Substitutions in a minibinder against a Paraburkholderia sediminicola RHS repeat protein

The surface covered by the binder consisted of β-strands and adjoining loops of an RHS repeat domain-containing protein from Paraburkholderia sediminicola, and mixed nonpolar, polar and charged residues.

Target sequence: MTDTNGARTLSFSTIGGKVRPTGSSGSLTSAFAWDAAGNLLGTSTSGRNATYSYDDTGRPITATVRTASAVTITSVQYADLDSLHPSMIAMPNKVQAFVYDANGNVTGFSELSTDDATGERGFNAKSSGWQMTIGARYDASNR

Starting 64-residue minibinder: PTERERVIALAERIAEENGLDVDVDAEPDDGEYVVEIVVKDGTLEQIRDFIRALRANGFTDISV

In silico complex, binder last:
Amino acid sequence: MTDTNGARTLSFSTIGGKVRPTGSSGSLTSAFAWDAAGNLLGTSTSGRNATYSYDDTGRPITATVRTASAVTITSVQYADLDSLHPSMIAMPNKVQAFVYDANGNVTGFSELSTDDATGERGFNAKSSGWQMTIGARYDASNR
Amino acid sequence: PTERERVIALAERIAEENGLDVDVDAEPDDGEYVVEIVVKDGTLEQIRDFIRALRANGFTDISV
Repeated sequence: MTDTNGARTLSFSTIGGKVRPTGSSGSLTSAFAWDAAGNLLGTSTSGRNATYSYDDTGRPITATVRTASAVTITSVQYADLDSLHPSMIAMPNKVQAFVYDANGNVTGFSELSTDDATGERGFNAKSSGWQMTIGARYDASNR
Repeated sequence: PTERERVIALAERIAEENGLDVDVDAEPDDGEYVVEIVVKDGTLEQIRDFIRALRANGFTDISV
């Protein structure tokens, strides 16, 4: 298939019962890898490769990006077993934390600096000069 | 110890069990306590485990 950005050829395969792109060649070179269940395992273009991992329910939990000069990792934890609502996202030098109500609305958000310049430590990273404030309620009369 | 002091000590114990260094305060509000926990040191995994442990021990409306 040729498009308006110059000549390139698109490729496809049936994976997980659906037709999915596997790459292109010509003016833009790319590749896509899929697992048998249809999860995207990776993408590559000239000078950049990304790979992805998933938990047992098919939700993405890491993305690793490799270039000639760097490797960086983004990691995700989810609020509960059946939700795409992240509870924390760790990335180079930063983590975002989210709190939700029973209806799935965001009711709290924090962004914290970390000492993990690549993200490779994930949720084992330490804060970089920060303090986190956690609020809660406690009903002592139920004891 | 007072009820307030027991609530603070509970949050402090849970934090210590999860390897966190915290300052805790609590104020009474309509039969409950509004609890503020400042995490001074720890990893993000320790904080995640701490939040889960707080929920397991009866803390609600947890915010960050």

All structures and outcomes were computed from predicted models of the interface, and none was measured. Each round modified the reference, meaning the best design so far, and was compared with it.

Round 1. L10W+D29N+K40R made no appreciable difference in silico, and the starting design remained the reference. The substitutions lay in helix 1, strand 1 and a loop, respectively. Neither design could be placed reliably on the target, so contacts could not be compared.

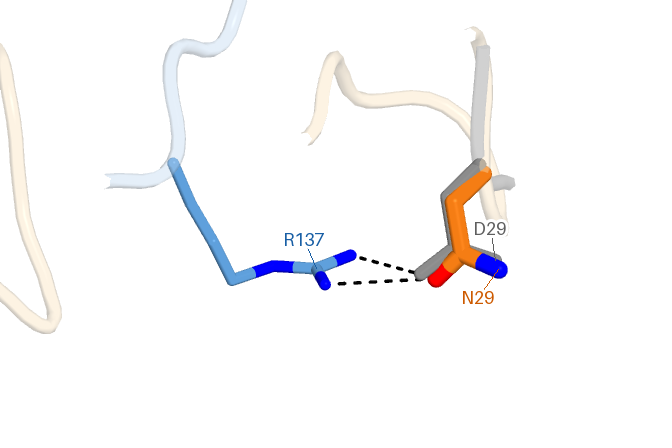
D29N near target Arg137, with the old side chain gray, the new one orange and target residues blue. Only one of the repeated predictions is pictured each time, with dashes for its possible hydrogen bonds; the description keeps to bonds found in a majority of the models.

Round 2. D29W+L54V was neutral by the score and was not kept. With a large aromatic in strand 1 and a smaller aliphatic residue in helix 2, the binding mode remained uncertain.

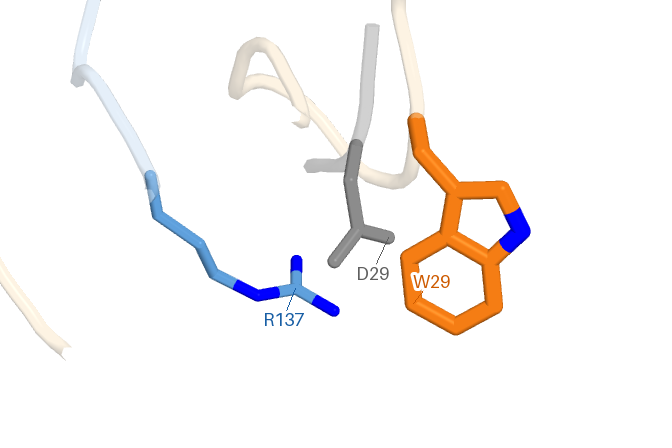
D29W with target Arg137.

Round 3. Y33W+E45Q+R48Q was predicted to be advantageous and became the reference. A defined pose emerged, with backbone hydrogen bonds from binder Trp33 (strand 2) to target Tyr138 and from binder Gln45 (helix 2) to target Phe123. Binder Gln48 had no consistent partner. Because these bonds used main-chain atoms, they did not reveal whether the larger ring or the removal of charges mattered.

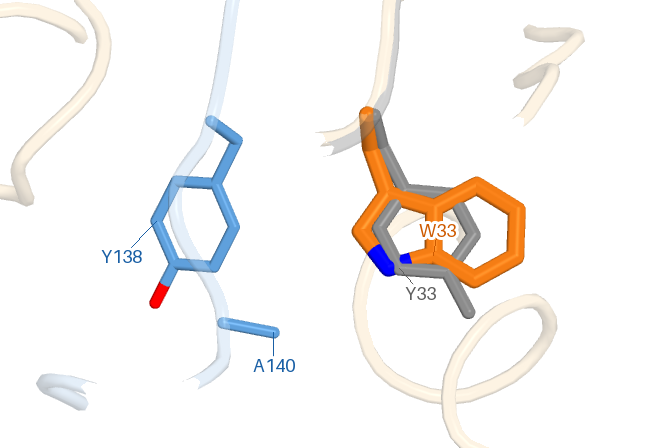
Y33W with target Tyr138 and Ala140, the old binder superposed on the new pose.

Round 4. T60E was predicted to be tolerated, without benefit, and was not adopted. This loop position kept its backbone hydrogen bond to target Arg137, and the added carboxylate formed no salt bridge with it.

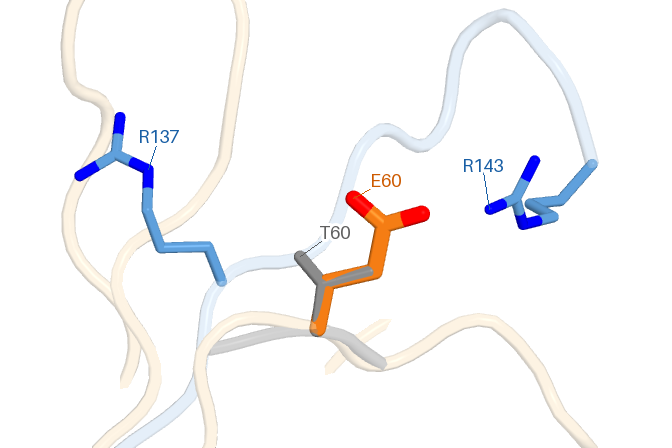
T60E with target Arg137 and Arg143, the old binder superposed on the new pose.

Round 5. V64L outperformed the reference in silico and was carried forward. At the binder's C-terminus, valine had only grazed target Met132 and Thr133, whereas leucine rested against target Ala97 and Val99. The longer side chain probably reached a nonpolar patch that valine could not.

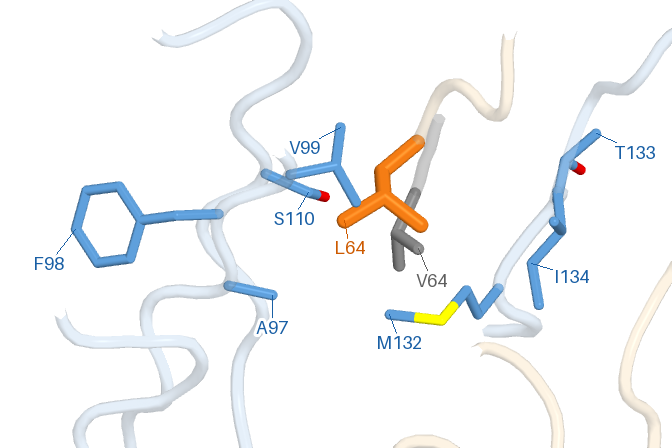
V64L with target Ala97, Val99, Met132 and Thr133, the old binder superposed on the new pose.

Round 6. V38P+I62V was superior by the score and was retained. In strand 2, binder Pro38 lay against target Thr133, whereas valine had met target Gln131. Binder loop residue 62 stayed in marginal contact. Elsewhere, binder Val39 and Leu44 gained packing with target Ile134 and Met132, respectively, while some contacts with target Arg137 disappeared. The binder may have settled toward the nonpolar surface, but neither substitution was tested alone.

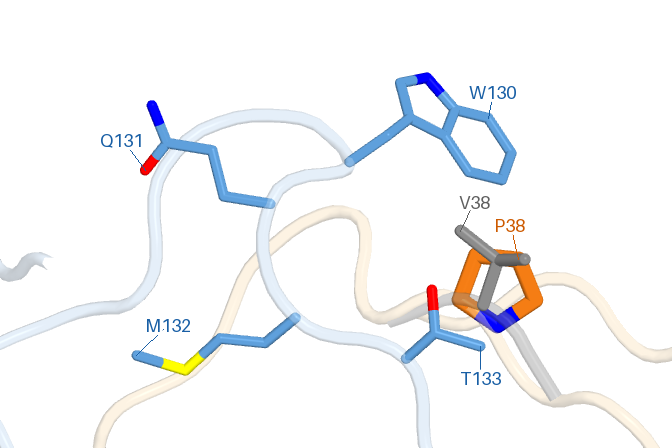
V38P with target Trp130, Gln131, Met132 and Thr133.

Round 7. E3L+I51M was predicted to bind better and became the reference. In helix 1, residue 3 exchanged contact with target Ala140 for target Arg143. In helix 2, Met51 packed against target Ile134, which isoleucine had scarcely reached, plausibly because methionine is longer and more flexible. Binder Asp41 also traded a salt bridge with target Lys126 for hydrogen bonding to target Gly129. The contribution of each substitution was unresolved.

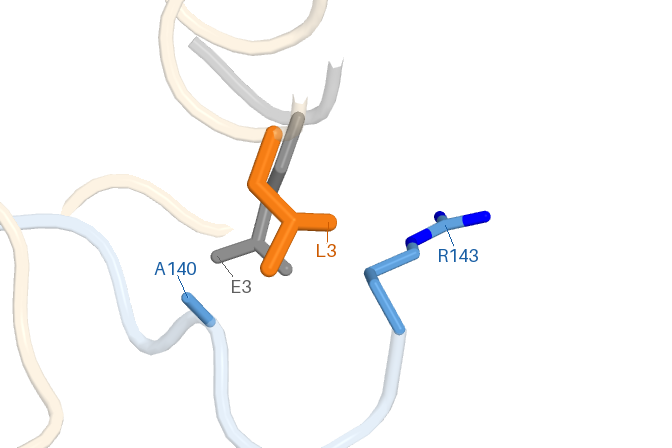
E3L with target Ala140 and Arg143.

Round 8. E36Y+I37Y was predicted to be severely damaging and was discarded. In binder strand 2, Tyr36 remained peripheral, while Tyr37 kept the backbone bond to target Ile134 and added packing there. Binder Asp41 lost its main-chain pairing with target Gly129, and binder Asp23 left target Trp130. The bulky rings may have displaced nearby loops.

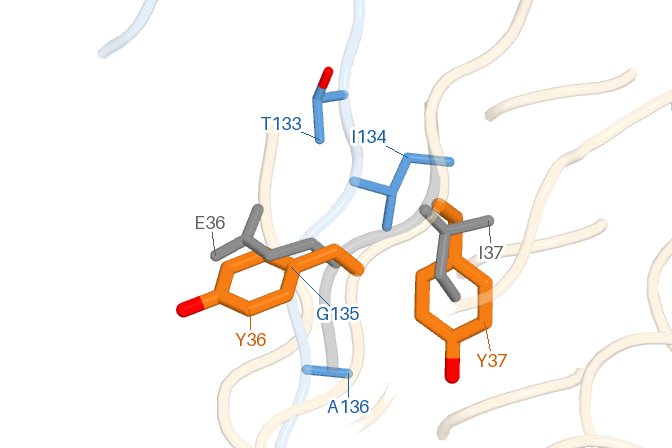
E36Y+I37Y with target Thr133, Ile134, Gly135 and Ala136.

Round 9. E32Q+L44F scored level with the reference, which was kept. In binder strand 2, Gln32 replaced a salt bridge to target Arg137 with a hydrogen bond and packing. In helix 2, Phe44 preserved leucine's contacts, including target Val95, Phe123 and Met132, and added others such as target Met88 and Leu112. Broader contact brought no net advantage in this pair.

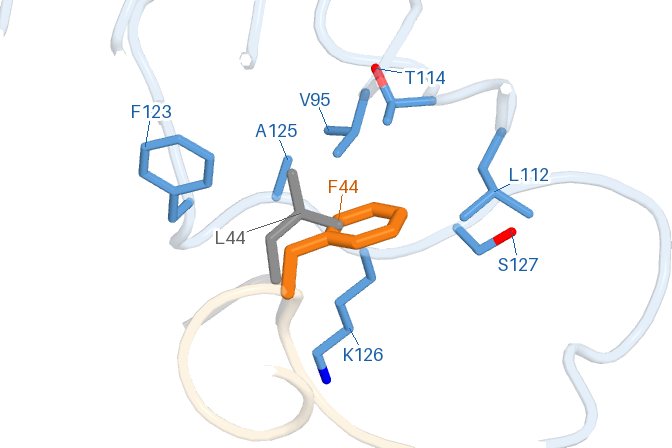
L44F with target Val95, Leu112, Thr114 and Phe123.

Round 10. I37L+Q45Y was predicted to be tolerated but did not displace the reference. Binder Leu37 kept its backbone bond and added packing with target Ile134. Binder Tyr45 gained contact with target Asn124 but gave up glutamine's hydrogen bond to target Gln77. Binder Gln48 took over that partner, possibly compensating.

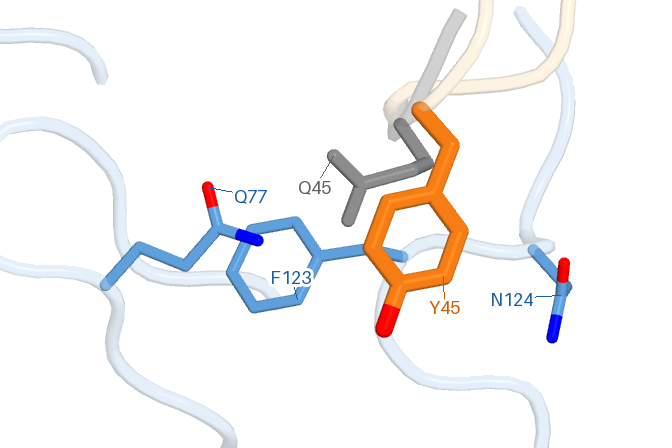
Q45Y with target Gln77, Phe123 and Asn124.

Round 11. L10I+V39W+F50W underperformed greatly in silico and was dropped. Binder Ile10 still met target Tyr138, and binder Trp39 (loop) and Trp50 (helix 2) still met target Ile134. However, binder Pro38 lost contact with target Trp130 and Thr133. Crowding of the indole rings around one target residue may have lifted the adjacent strand.

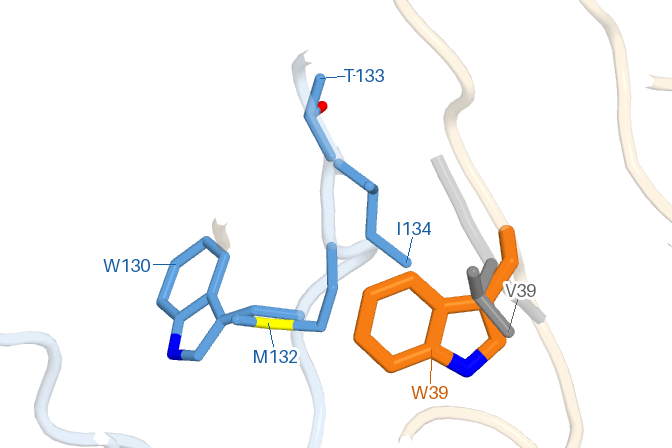
V39W with target Trp130, Met132, Thr133 and Ile134.

Round 12. L44S+Q45E was predicted to bind far worse and was rejected. No reliable pose remained. Binder Leu44 had occupied a largely nonpolar site lined by target Val95, Thr114, Phe123, Ala125 and Met132, while binder Gln45 had hydrogen-bonded to target Gln77. Small, polar serine probably left that site unfilled, although the new neighbouring charge could also have contributed.

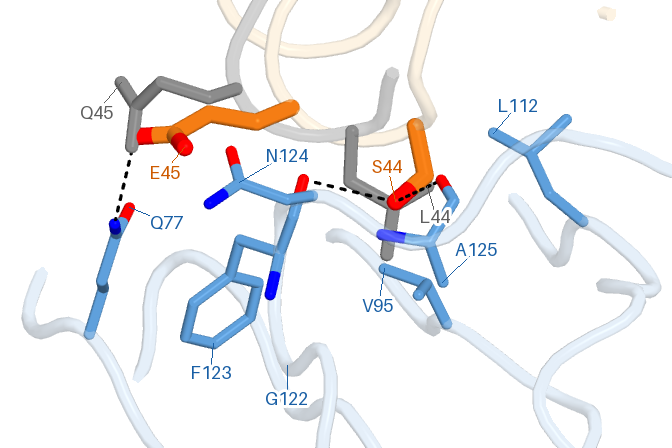
L44S+Q45E with target Gln77, Val95, Phe123 and Ala125.

Round 13. V22T+M51L was markedly inferior by the score and was not kept. Binder loop residue 22 still skimmed target Trp130, and binder Leu51 still met target Ile134, so local contacts did not explain the loss. Binder Leu44, however, shifted toward target Met88 and Ala97, losing its packing and backbone bond with target Phe123. Leucine's branching at position 51 may have repositioned helix 2.

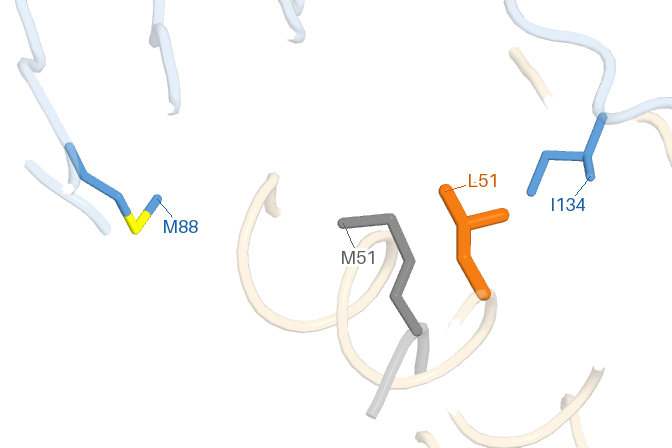
M51L with target Met88 and Ile134.

Round 14. G31A+L64I underperformed in silico and was set aside. Binder loop residue 31 remained at the fringe of the interface. Binder Ile64 retained contact with target Leu112 and Met132 but exchanged target Ala97 for Met88, and binder Asp41 lost its bonds to target Gly129. As in round 5, a β-branched terminal residue appeared less suitable than leucine, though G31A could not be excluded as the cause.

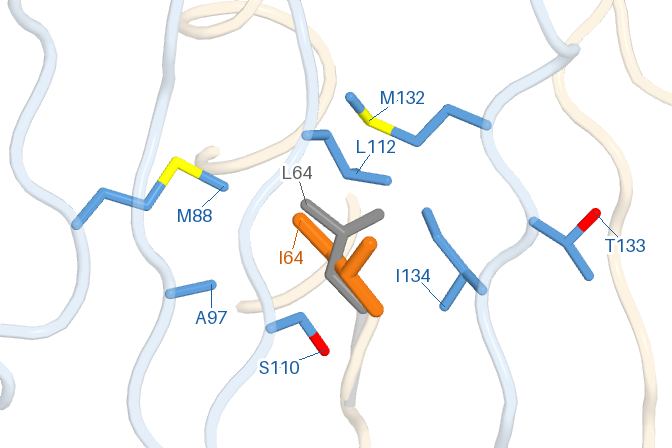
L64I with target Met88, Ala97, Leu112 and Met132.

Round 15. D23W+T60D left predicted binding essentially unchanged and was not adopted. Binder loop residue Trp23 lay against target Trp130, as aspartate had. Binder Asp60 kept the backbone bond to target Arg137, and an acidic side chain there again produced no salt bridge.

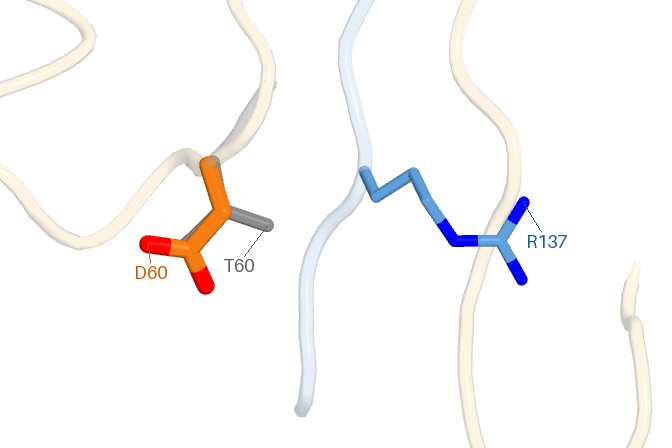
T60D with target Arg137.

Round 16. D23M+S63W was comparable to the reference by the score and was not retained. Binder Met23 maintained contact with target Trp130. Near the binder's C-terminus, Trp63 added packing to the existing backbone bond with target Gly135. Side-chain identity seemed to matter little at these loop positions.

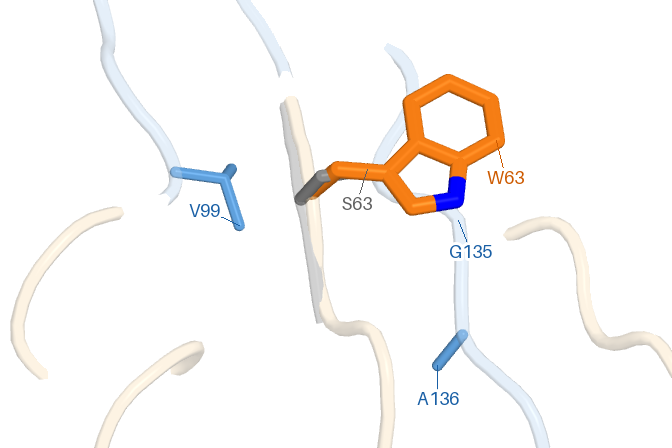
S63W with target Val99, Gly135 and Ala136.

Round 17. I37T+D41S+M51P was predicted to be highly damaging and was discarded. The binder could no longer be placed with confidence. Its Ile37 and Met51 had engaged target Ile134, and its Asp41 had bonded to target Gly129. Proline, which lacks an amide hydrogen, plausibly disrupted helix 2, but the other substitutions may have shared responsibility.

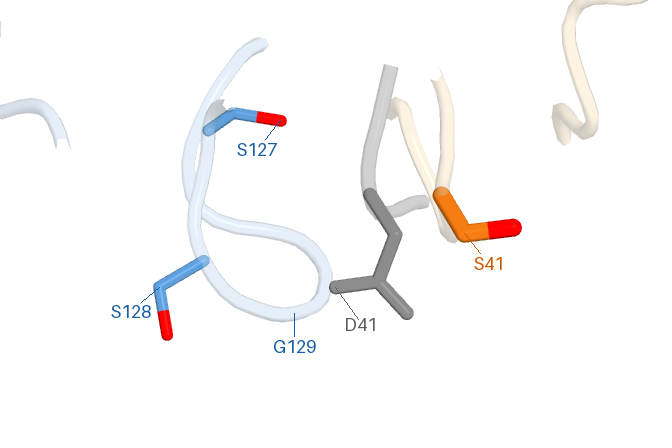
D41S with target Ser127, Ser128 and Gly129, the variant superposed on the earlier design's pose.

The best design overall was that of round 7, which carried E3L+Y33W+V38P+E45Q+R48Q+I51M+I62V+V64L. It was far superior to the start by the score and had a confidently predicted interface.

Final sequence: PTLRERVIALAERIAEENGLDVDVDAEPDDGEWVVEIPVKDGTLQQIQDFMRALRANGFTDVSL

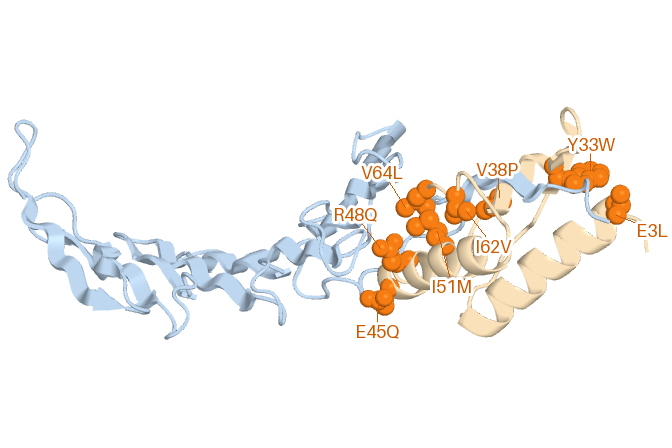
The final complex, with the target pale blue, the binder pale orange and side chains differing from the start as orange spheres.

Overall, the predictions favored a binder that paired its backbone with the target strand from Met132 to Tyr138, using binder positions 33, 35, 37, 39, 60 and 63. Binder positions 41, 42, 44 and 45 similarly held the target loop from Phe123 to Gly129.

Among binder side chains, the clearest preference was for leucine at 64, which finally lay against target Ala97, Leu112 and Met132. Combined substitutions suggested leucine or phenylalanine at 44, methionine at 51 against target Ile134, proline at 38, an aliphatic residue at 37 and uncharged residues at 45 and 48. Binder Leu3 and Trp33 also accompanied gains.

The predictions disfavored variants with serine and glutamate at binder positions 44 and 45, paired tyrosines at 36 and 37, paired tryptophans at 39 and 50, leucine or proline at 51, or β-branching at 64. Extra bulk at 23 or 63 and negative charge at 60 offered no predicted benefit.